Varying an antibody against pyrimidine/purine nucleoside phosphorylase

The target was pyrimidine/purine nucleoside phosphorylase from Betaproteobacteria.

Target sequence: MQFNQVTVDKKANIFFDGKCISHTVTLPDQTRKSVGVILPSTLRFDLTTKEVMEVVDGTAFVSVNGGQEQAYLAGQSWEVGAGGYFVIRAEAPIHYVCHFD

Starting antibody Fv, with each chain numbered sequentially: VH: QVQLQQSGPRLVRPSQTLSLTCAISGDSIDFDLYFWSWIRQSPSRGLEWLGRTYYFYNGGNDYAVSVKSRITVNPDTSRNQFTLQLNSVTPEDTALYYCARERQGAEDDSQRGFDYWGQGTLVTVSS VL: QSALTQPASVSGSPGQSITISCTGTSSNIGGGRDVNWYQQHPDKAPKVLLYEVSKRPSGVSSRFSGSKSGNTASLTISGLQAEDQADYHCSSRDSSGNDVFGGGTKLTVL

The predicted pose of the binder on its target:
Amino acid sequence: MQFNQVTVDKKANIFFDGKCISHTVTLPDQTRKSVGVILPSTLRFDLTTKEVMEVVDGTAFVSVNGGQEQAYLAGQSWEVGAGGYFVIRAEAPIHYVCHFD
Amino acid sequence: QVQLQQSGPRLVRPSQTLSLTCAISGDSIDFDLYFWSWIRQSPSRGLEWLGRTYYFYNGGNDYAVSVKSRITVNPDTSRNQFTLQLNSVTPEDTALYYCARERQGAEDDSQRGFDYWGQGTLVTVSS
Amino acid sequence: QSALTQPASVSGSPGQSITISCTGTSSNIGGGRDVNWYQQHPDKAPKVLLYEVSKRPSGVSSRFSGSKSGNTASLTISGLQAEDQADYHCSSRDSSGNDVFGGGTKLTVL
Repeated sequence: MQFNQVTVDKKANIFFDGKCISHTVTLPDQTRKSVGVILPSTLRFDLTTKEVMEVVDGTAFVSVNGGQEQAYLAGQSWEVGAGGYFVIRAEAPIHYVCHFD
Repeated sequence: QVQLQQSGPRLVRPSQTLSLTCAISGDSIDFDLYFWSWIRQSPSRGLEWLGRTYYFYNGGNDYAVSVKSRITVNPDTSRNQFTLQLNSVTPEDTALYYCARERQGAEDDSQRGFDYWGQGTLVTVSS
Repeated sequence: QSALTQPASVSGSPGQSITISCTGTSSNIGGGRDVNWYQQHPDKAPKVLLYEVSKRPSGVSSRFSGSKSGNTASLTISGLQAEDQADYHCSSRDSSGNDVFGGGTKLTVL
């Protein structure tokens, strides 16, 4: 699965001492995504806008807004509304796309 | 180790622009998942979050609805600082203004919330 | 008008327990958003007391505890001490992504 004809920001986003690394991409319709990898860790992300996290490869164990942890495999996604948060646990590398819209 | 140092005028006339600067030492404004916020405090309204800037995901800002039409928060990586501009002030904008850092994400069980604050700047809006 | 409602003042004697309430709406506390608490002594900036409803930063006494039920969060201070006399503020993040604060509670230790 690929994005075609996108602008990629050359500077990576490096979070949590390198446990999460992504690049922001801008699609032809001007929407923005991030494409990244989460290495083995347990990370919490707090959101100010709605996001949809899509797994491209690997298994993400995710709790949304303090809810029950659930597993997400390639092709699956979870949504978090503005002001919410999620906790993601990776036992092996997770490849993901973040949809900000 | 992280310190936020505020500067700016303490007296502003009505209808003018309130401008404050928050300089950061011991950390970089464009490092990691941090929000850099302005918060004010008055006896009548308590603490009031005004807005934030952030550098992750190619940067952004969020502003409180109450001031959204009048506020701008600008980061400056070359000086490792961020500024507050609040236009068209009235005496109701008289308050103690703070800048503060908040970590937007955390590794397991790390502390959260506004963990570093500037020293505060009391701004009086009067003729 | 604060987005979160706190009592204006609370008092207690040394050794007692007191509770400070923080009531929001379904768009913030009641919608699964976290609650933080800040302690502020006179002429000082606020300091994180509790985060994520009930978690304590390193160096914060276990006498401070927090809970949440429905739209209301609570801060409990057990074994009240003179140095606990301060202002206490609650905060949350609403469904528009804005940070919101309570009006603050002045705690007097008698």

No experiment stands behind these structures or binding outcomes; all are predictions.

The first variant combined heavy N58H and light V53D. Heavy Asn58 rested against target Asp9, while light Val53 had no lasting contact. With both introduced, predicted affinity held about steady, and the starting design remained the parent. Heavy His58 lay against target Phe100 instead, and light Asp53 found no partner. Contacts gained and lost elsewhere may have balanced out.

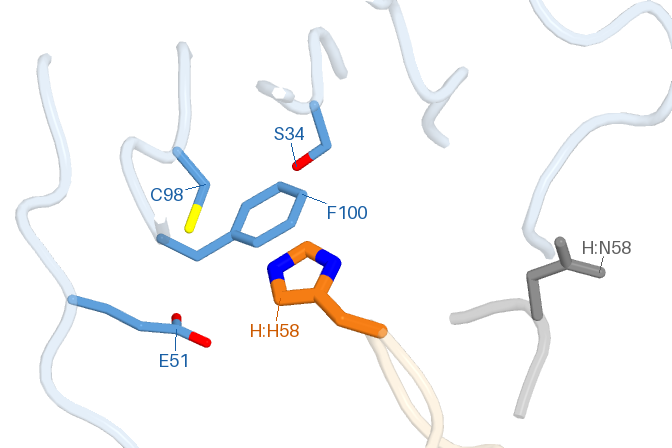
Heavy N58H near target Glu51 and Phe100, with the parent overlaid on the new pose, the old side chain gray, the new one orange and target residues blue. In every panel, a dashed line is a polar contact in that particular model; some don't hold up in repeat predictions, and the text doesn't count them.

Next came light R33L and R93V. Light Arg33 hydrogen-bonded to the backbone of target Ala82 and Gly83, and both arginines leaned on Gly83. Predicted affinity decreased sharply relative to the parent. No reliable pose emerged, but exposed backbone probably suits arginine's hydrogen-bond donors better than purely hydrocarbon side chains.

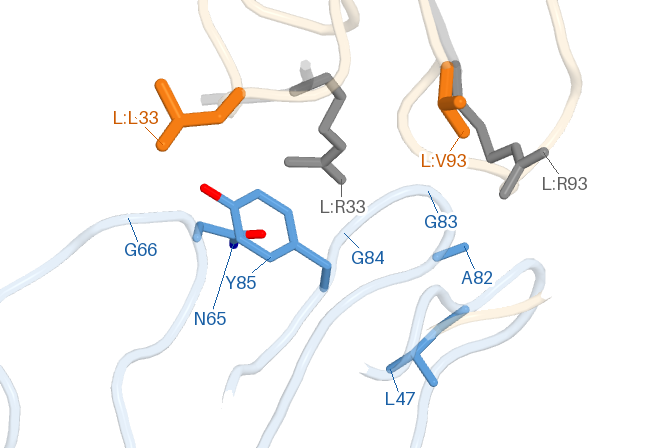
Light R33L and R93V overlaid on the parent's pose, near target Ala82, Gly83 and Gly84.

Heavy D32M was paired with light E52W. Heavy Asp32 touched target Phe15 and hydrogen-bonded to the Phe16 backbone, while light Glu52 formed a salt bridge with target Arg44. This variant was predicted to bind far less strongly than the parent. Its pose was uncertain, though losing either polar contact, or crowding target Arg44 with tryptophan, could have been responsible.

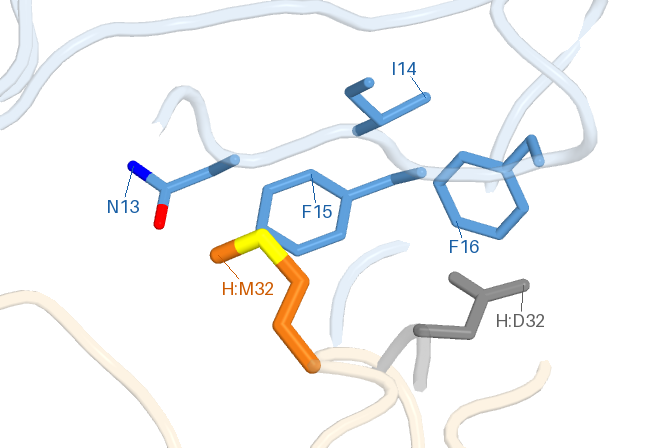
Heavy D32M overlaid on the parent's pose, beside target Phe15 and Phe16.

Light G97A added a methyl group where glycine only grazed target Thr48, Ala82 and Gly83. The variant was dropped, as its modelled binding was weaker. Light Ala97 and heavy Tyr54 both engaged target Thr48, but heavy Asp30 lost its salt bridge to target Lys11, and hydrogen bonds to target Asn13 and Phe16 disappeared. Those losses may have outweighed the local gain.

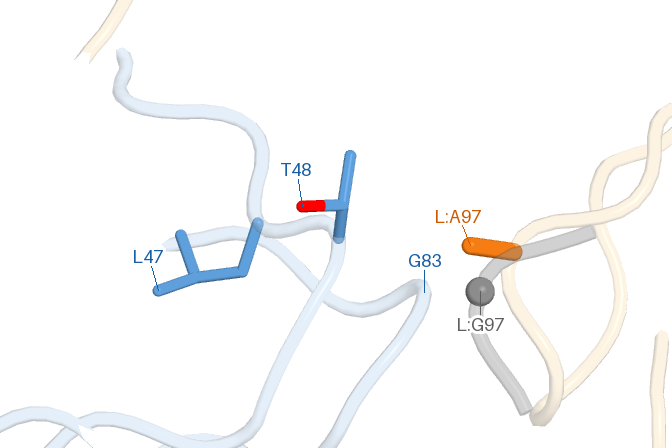
Light G97A with target Leu47, Thr48 and Gly83.

Light G97A was then combined with heavy E102D. Light Gly97 skimmed the target around Thr48, and heavy Glu102 had no persistent contact. With this pair introduced, predicted affinity rose, and the variant became the parent. Light Ala97 again met target Thr48, and heavy Phe56 reached target Phe45, while heavy Asp102 made no steady contact. Comparison with light G97A alone points to heavy E102D as the difference, at least in this pairing. The shorter side chain may have adjusted its loop, heavy CDR3, since no direct contact explains its effect.

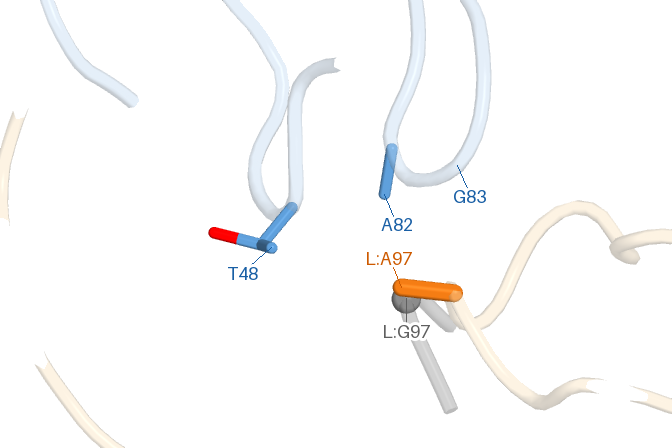
Light G97A with target Thr48, Ala82 and Gly83.

Heavy G105D and light R33S followed. Heavy Gly105 brushed target Phe16, Arg44 and Asp46; light Arg33 hydrogen-bonded to the target's Ala82 backbone and covered Gly83 and Gly84. Computed affinity decreased greatly relative to the parent, and the pose was unresolved. The new aspartate may have been repelled by target Asp46, and serine probably lacked arginine's reach.

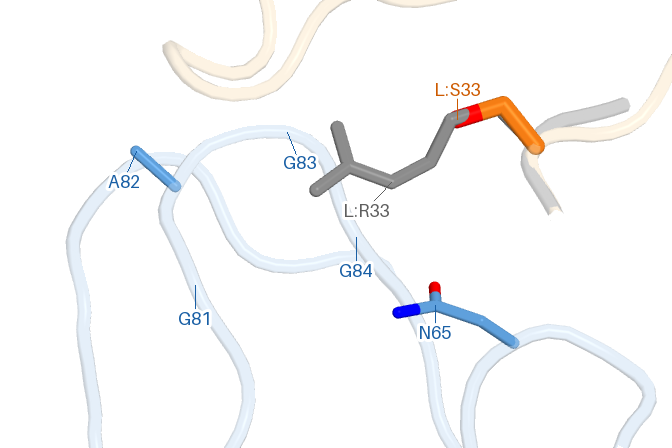
Light R33S overlaid on the parent's pose, near target Ala82, Gly83 and Gly84.

Heavy S110A removed a hydroxyl from a CDR3 residue with no stable target contact. The variant was predicted to bind more strongly than the parent and took its place. Heavy Ala110 also stayed off the target, and heavy Tyr57 lost touch with target Glu51, so the contacts do not explain the gain. An effect on the loop's preferred shape is one possibility.

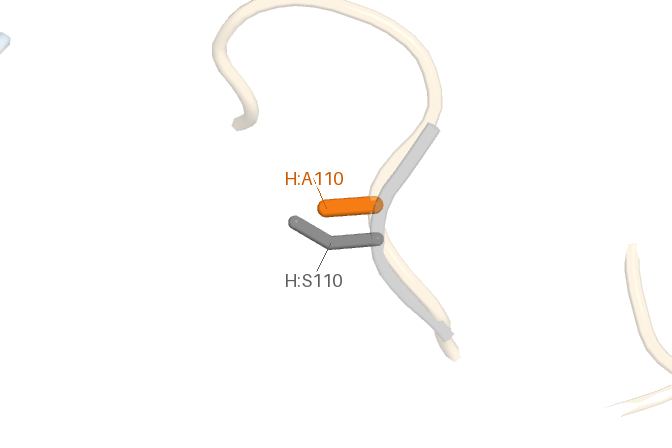
Heavy S110A, with no target residue near enough to draw.

The next replacements were heavy Q104Y and light D34Y. Heavy Gln104 shared a backbone hydrogen bond with target Asp46, and light Asp34 formed a salt bridge with target Arg44. This variant was discarded, with much weaker predicted binding. Heavy Tyr104 kept the backbone bond, and light Tyr34 hydrogen-bonded to target Arg44. Both rings added packing, but the salt bridge was gone and heavy Tyr54 let go of target Thr48. Extra bulk was apparently a poor substitute for those interactions.

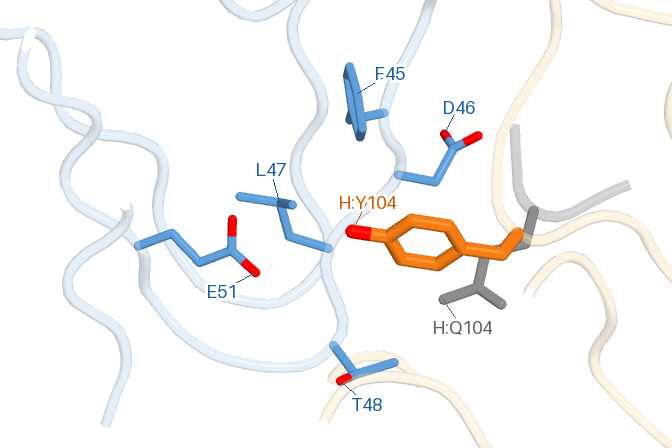
Heavy Q104Y with target Phe45, Asp46 and Thr48.

Light S95N and A97Q enlarged two small residues: light Ser95 just reached target Ala82, and light Ala97 sat against target Thr48. With these introduced, predicted affinity fell steeply. There was no dependable pose to inspect, but this loop may have had too little room for longer polar side chains.

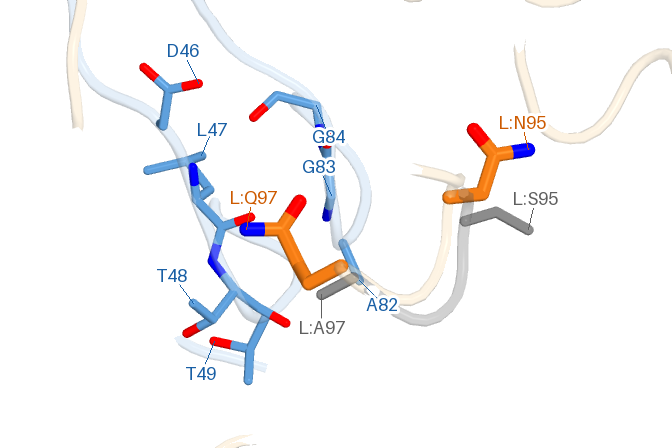
Light S95N and A97Q overlaid on the parent's pose, near target Thr48 and Ala82.

Heavy G105D returned alongside light R93P. Heavy Gly105 lay close to target Asp46, while light Arg93 now formed a salt bridge with that aspartate and touched target Gly83. Modelled affinity decreased far below the parent's, with no trustworthy pose. Adding a negative charge near target Asp46 while removing a positive one was probably costly, and proline may have distorted the loop. Heavy G105D was never tested alone, so its share remained unknown.

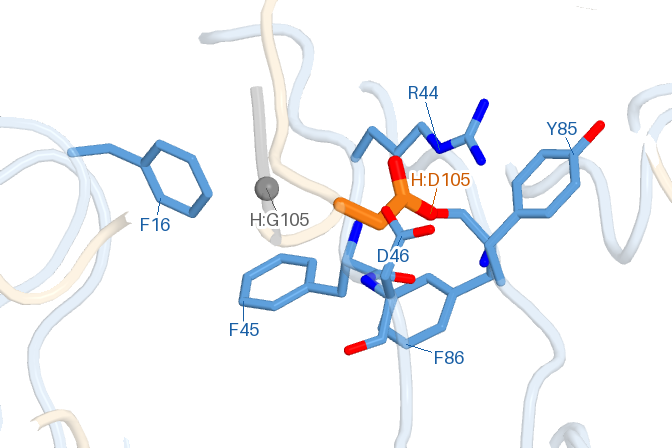
Heavy G105D overlaid on the parent's pose, near target Phe16, Arg44 and Asp46.

Heavy A106F and E107S altered adjacent residues. Heavy Ala106 made a backbone hydrogen bond with target Arg44, while heavy Glu107 paired its charge with target Lys19 and touched Leu43. The variant appeared, in the prediction, to bind far less strongly than the parent. Heavy Phe106 pressed against target Arg44 without the backbone bond, and heavy Ser107 held no contact. Losing both attachments likely loosened the loop from the target strand.

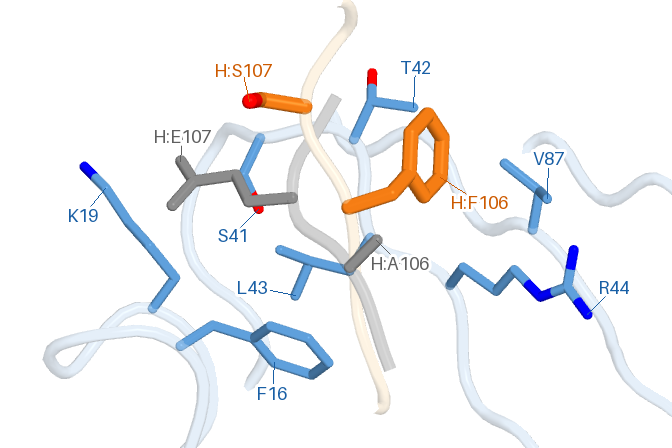
Heavy A106F and E107S with target Lys19, Leu43 and Arg44.

Heavy N58H was next joined by heavy A106S. In this parent, heavy Asn58 scarcely reached target Arg32, and heavy Ala106 bonded to the backbone of target Arg44. The variant was kept as the new parent, with stronger predicted binding. Heavy His58 lay against target Arg32 and hydrogen-bonded to it, heavy Ser106 preserved the backbone bond, and heavy Asp32 gained contact with target Phe15. Neutral histidine offers arginine both a flat face and a hydrogen-bond acceptor, which may have helped here, although it found no such contact in the first variant. Neither replacement was isolated.

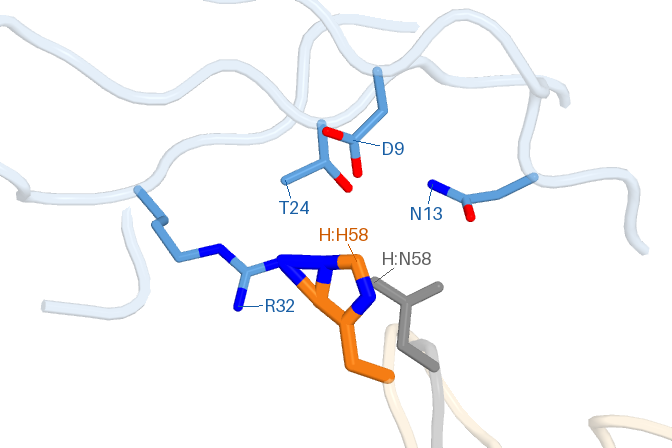
Heavy N58H with target Asp9, Asn13, Thr24 and Arg32.

Heavy S106A restored the alanine, together with light R93Y. Heavy Ser106 held the backbone of target Arg44, and light Arg93 engaged target Asp46 and Gly83. With both replacements in place, predicted affinity fell sharply. The pose shifted, leaving light Tyr93 without a steady partner and heavy Ala106 loosely near target Phe15, Phe16 and Phe45. Because earlier parents had accommodated that alanine, losing the arginine's salt bridge was the likelier cause.

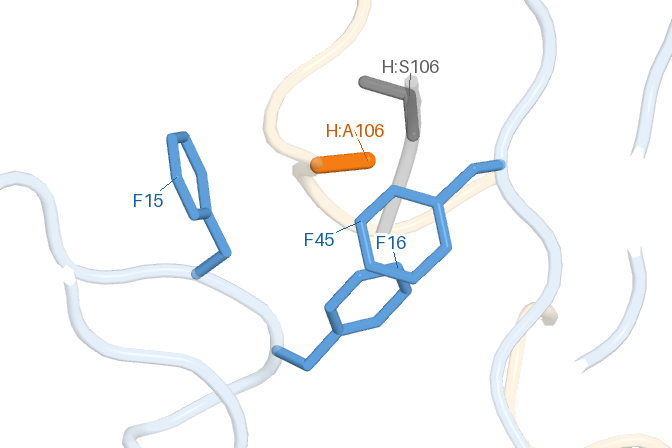
Heavy S106A near target Phe15, Phe16 and Phe45, with the parent overlaid on the new pose.

Heavy E107T was tried alone. Heavy Glu107 lay along target Phe16, Lys19 and Leu43, forming a salt bridge with the lysine. Predicted affinity decreased relative to the parent. Heavy Thr107 retained the hydrophobic neighbours but lost target Lys19, suggesting that glutamate's charge and reach mattered beyond its packing.

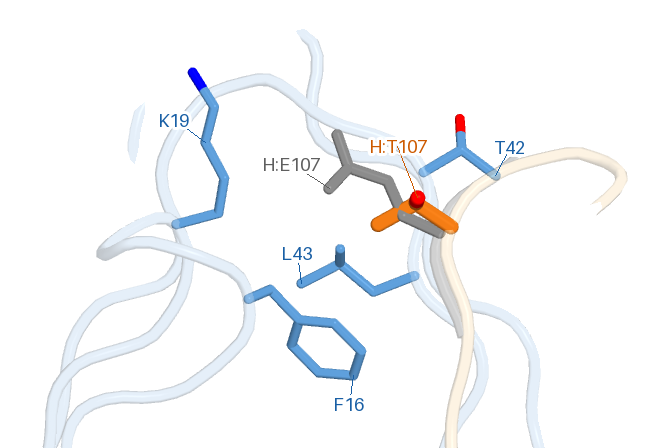
Heavy E107T with target Phe16, Lys19 and Leu43.

Heavy S106M and light D34E changed two partners of target Arg44, which heavy Ser106 held through its backbone and light Asp34 through a salt bridge. The variant was predicted to bind much less strongly than the parent. Light Glu34 kept the salt bridge, but heavy Met106 lost the backbone bond and settled against target Phe16, while other contacts with the target's aromatic rings disappeared. As with phenylalanine, a large residue at heavy position 106 may have disrupted the backbone pairing, though the longer light-chain acid could also have contributed.

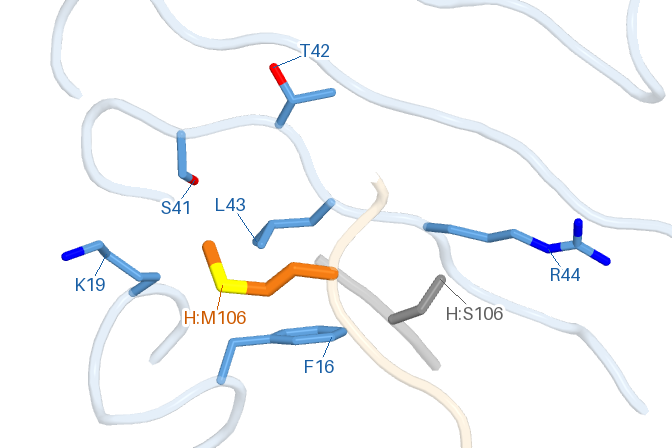
Heavy S106M with target Phe16, Leu43 and Arg44.

The best design carried heavy N58H, E102D, A106S and S110A with light G97A. It was predicted to bind far better than the starting antibody, and its interface was modelled with confidence.

Final sequence: VH: QVQLQQSGPRLVRPSQTLSLTCAISGDSIDFDLYFWSWIRQSPSRGLEWLGRTYYFYHGGNDYAVSVKSRITVNPDTSRNQFTLQLNSVTPEDTALYYCARDRQGSEDDAQRGFDYWGQGTLVTVSS VL: QSALTQPASVSGSPGQSITISCTGTSSNIGGGRDVNWYQQHPDKAPKVLLYEVSKRPSGVSSRFSGSKSGNTASLTISGLQAEDQADYHCSSRDSSANDVFGGGTKLTVL

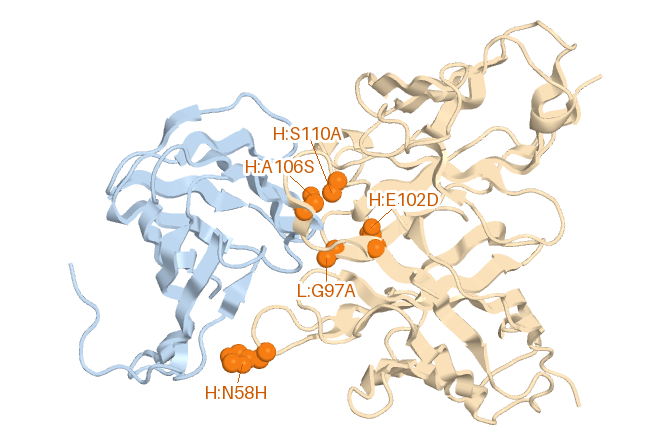
The whole final complex, with the target pale blue, the binder pale orange and side chains that differ from the start as orange spheres.

Against this target, the predictions favored a heavy CDR3 whose residues 104, 106 and 108 paired backbone to backbone with target Asp46, Arg44 and Thr42, with a small side chain at heavy 106. Complementary charges surrounded that pairing: light Asp34 and Glu52 for target Arg44, heavy Arg112 and light Arg93 for target Asp46, and heavy Glu107 for target Lys19.

Further out, the favored design placed hydrophobic heavy Leu33, Phe56 and Tyr57 on the target's phenylalanines, heavy His58 on target Arg32, and light Arg33 across target Gly83 and Gly84. Heavy Phe35 and Tyr54 and the small light Ala97 gathered around target Thr48. Aspartate at heavy 102 and alanine at heavy 110 were preferred despite making no steady target contact. The predictions disfavored variants that removed the charged partners, put an acid at heavy 105, or added large side chains at heavy 106 or light 97, although most of those warnings came from paired replacements.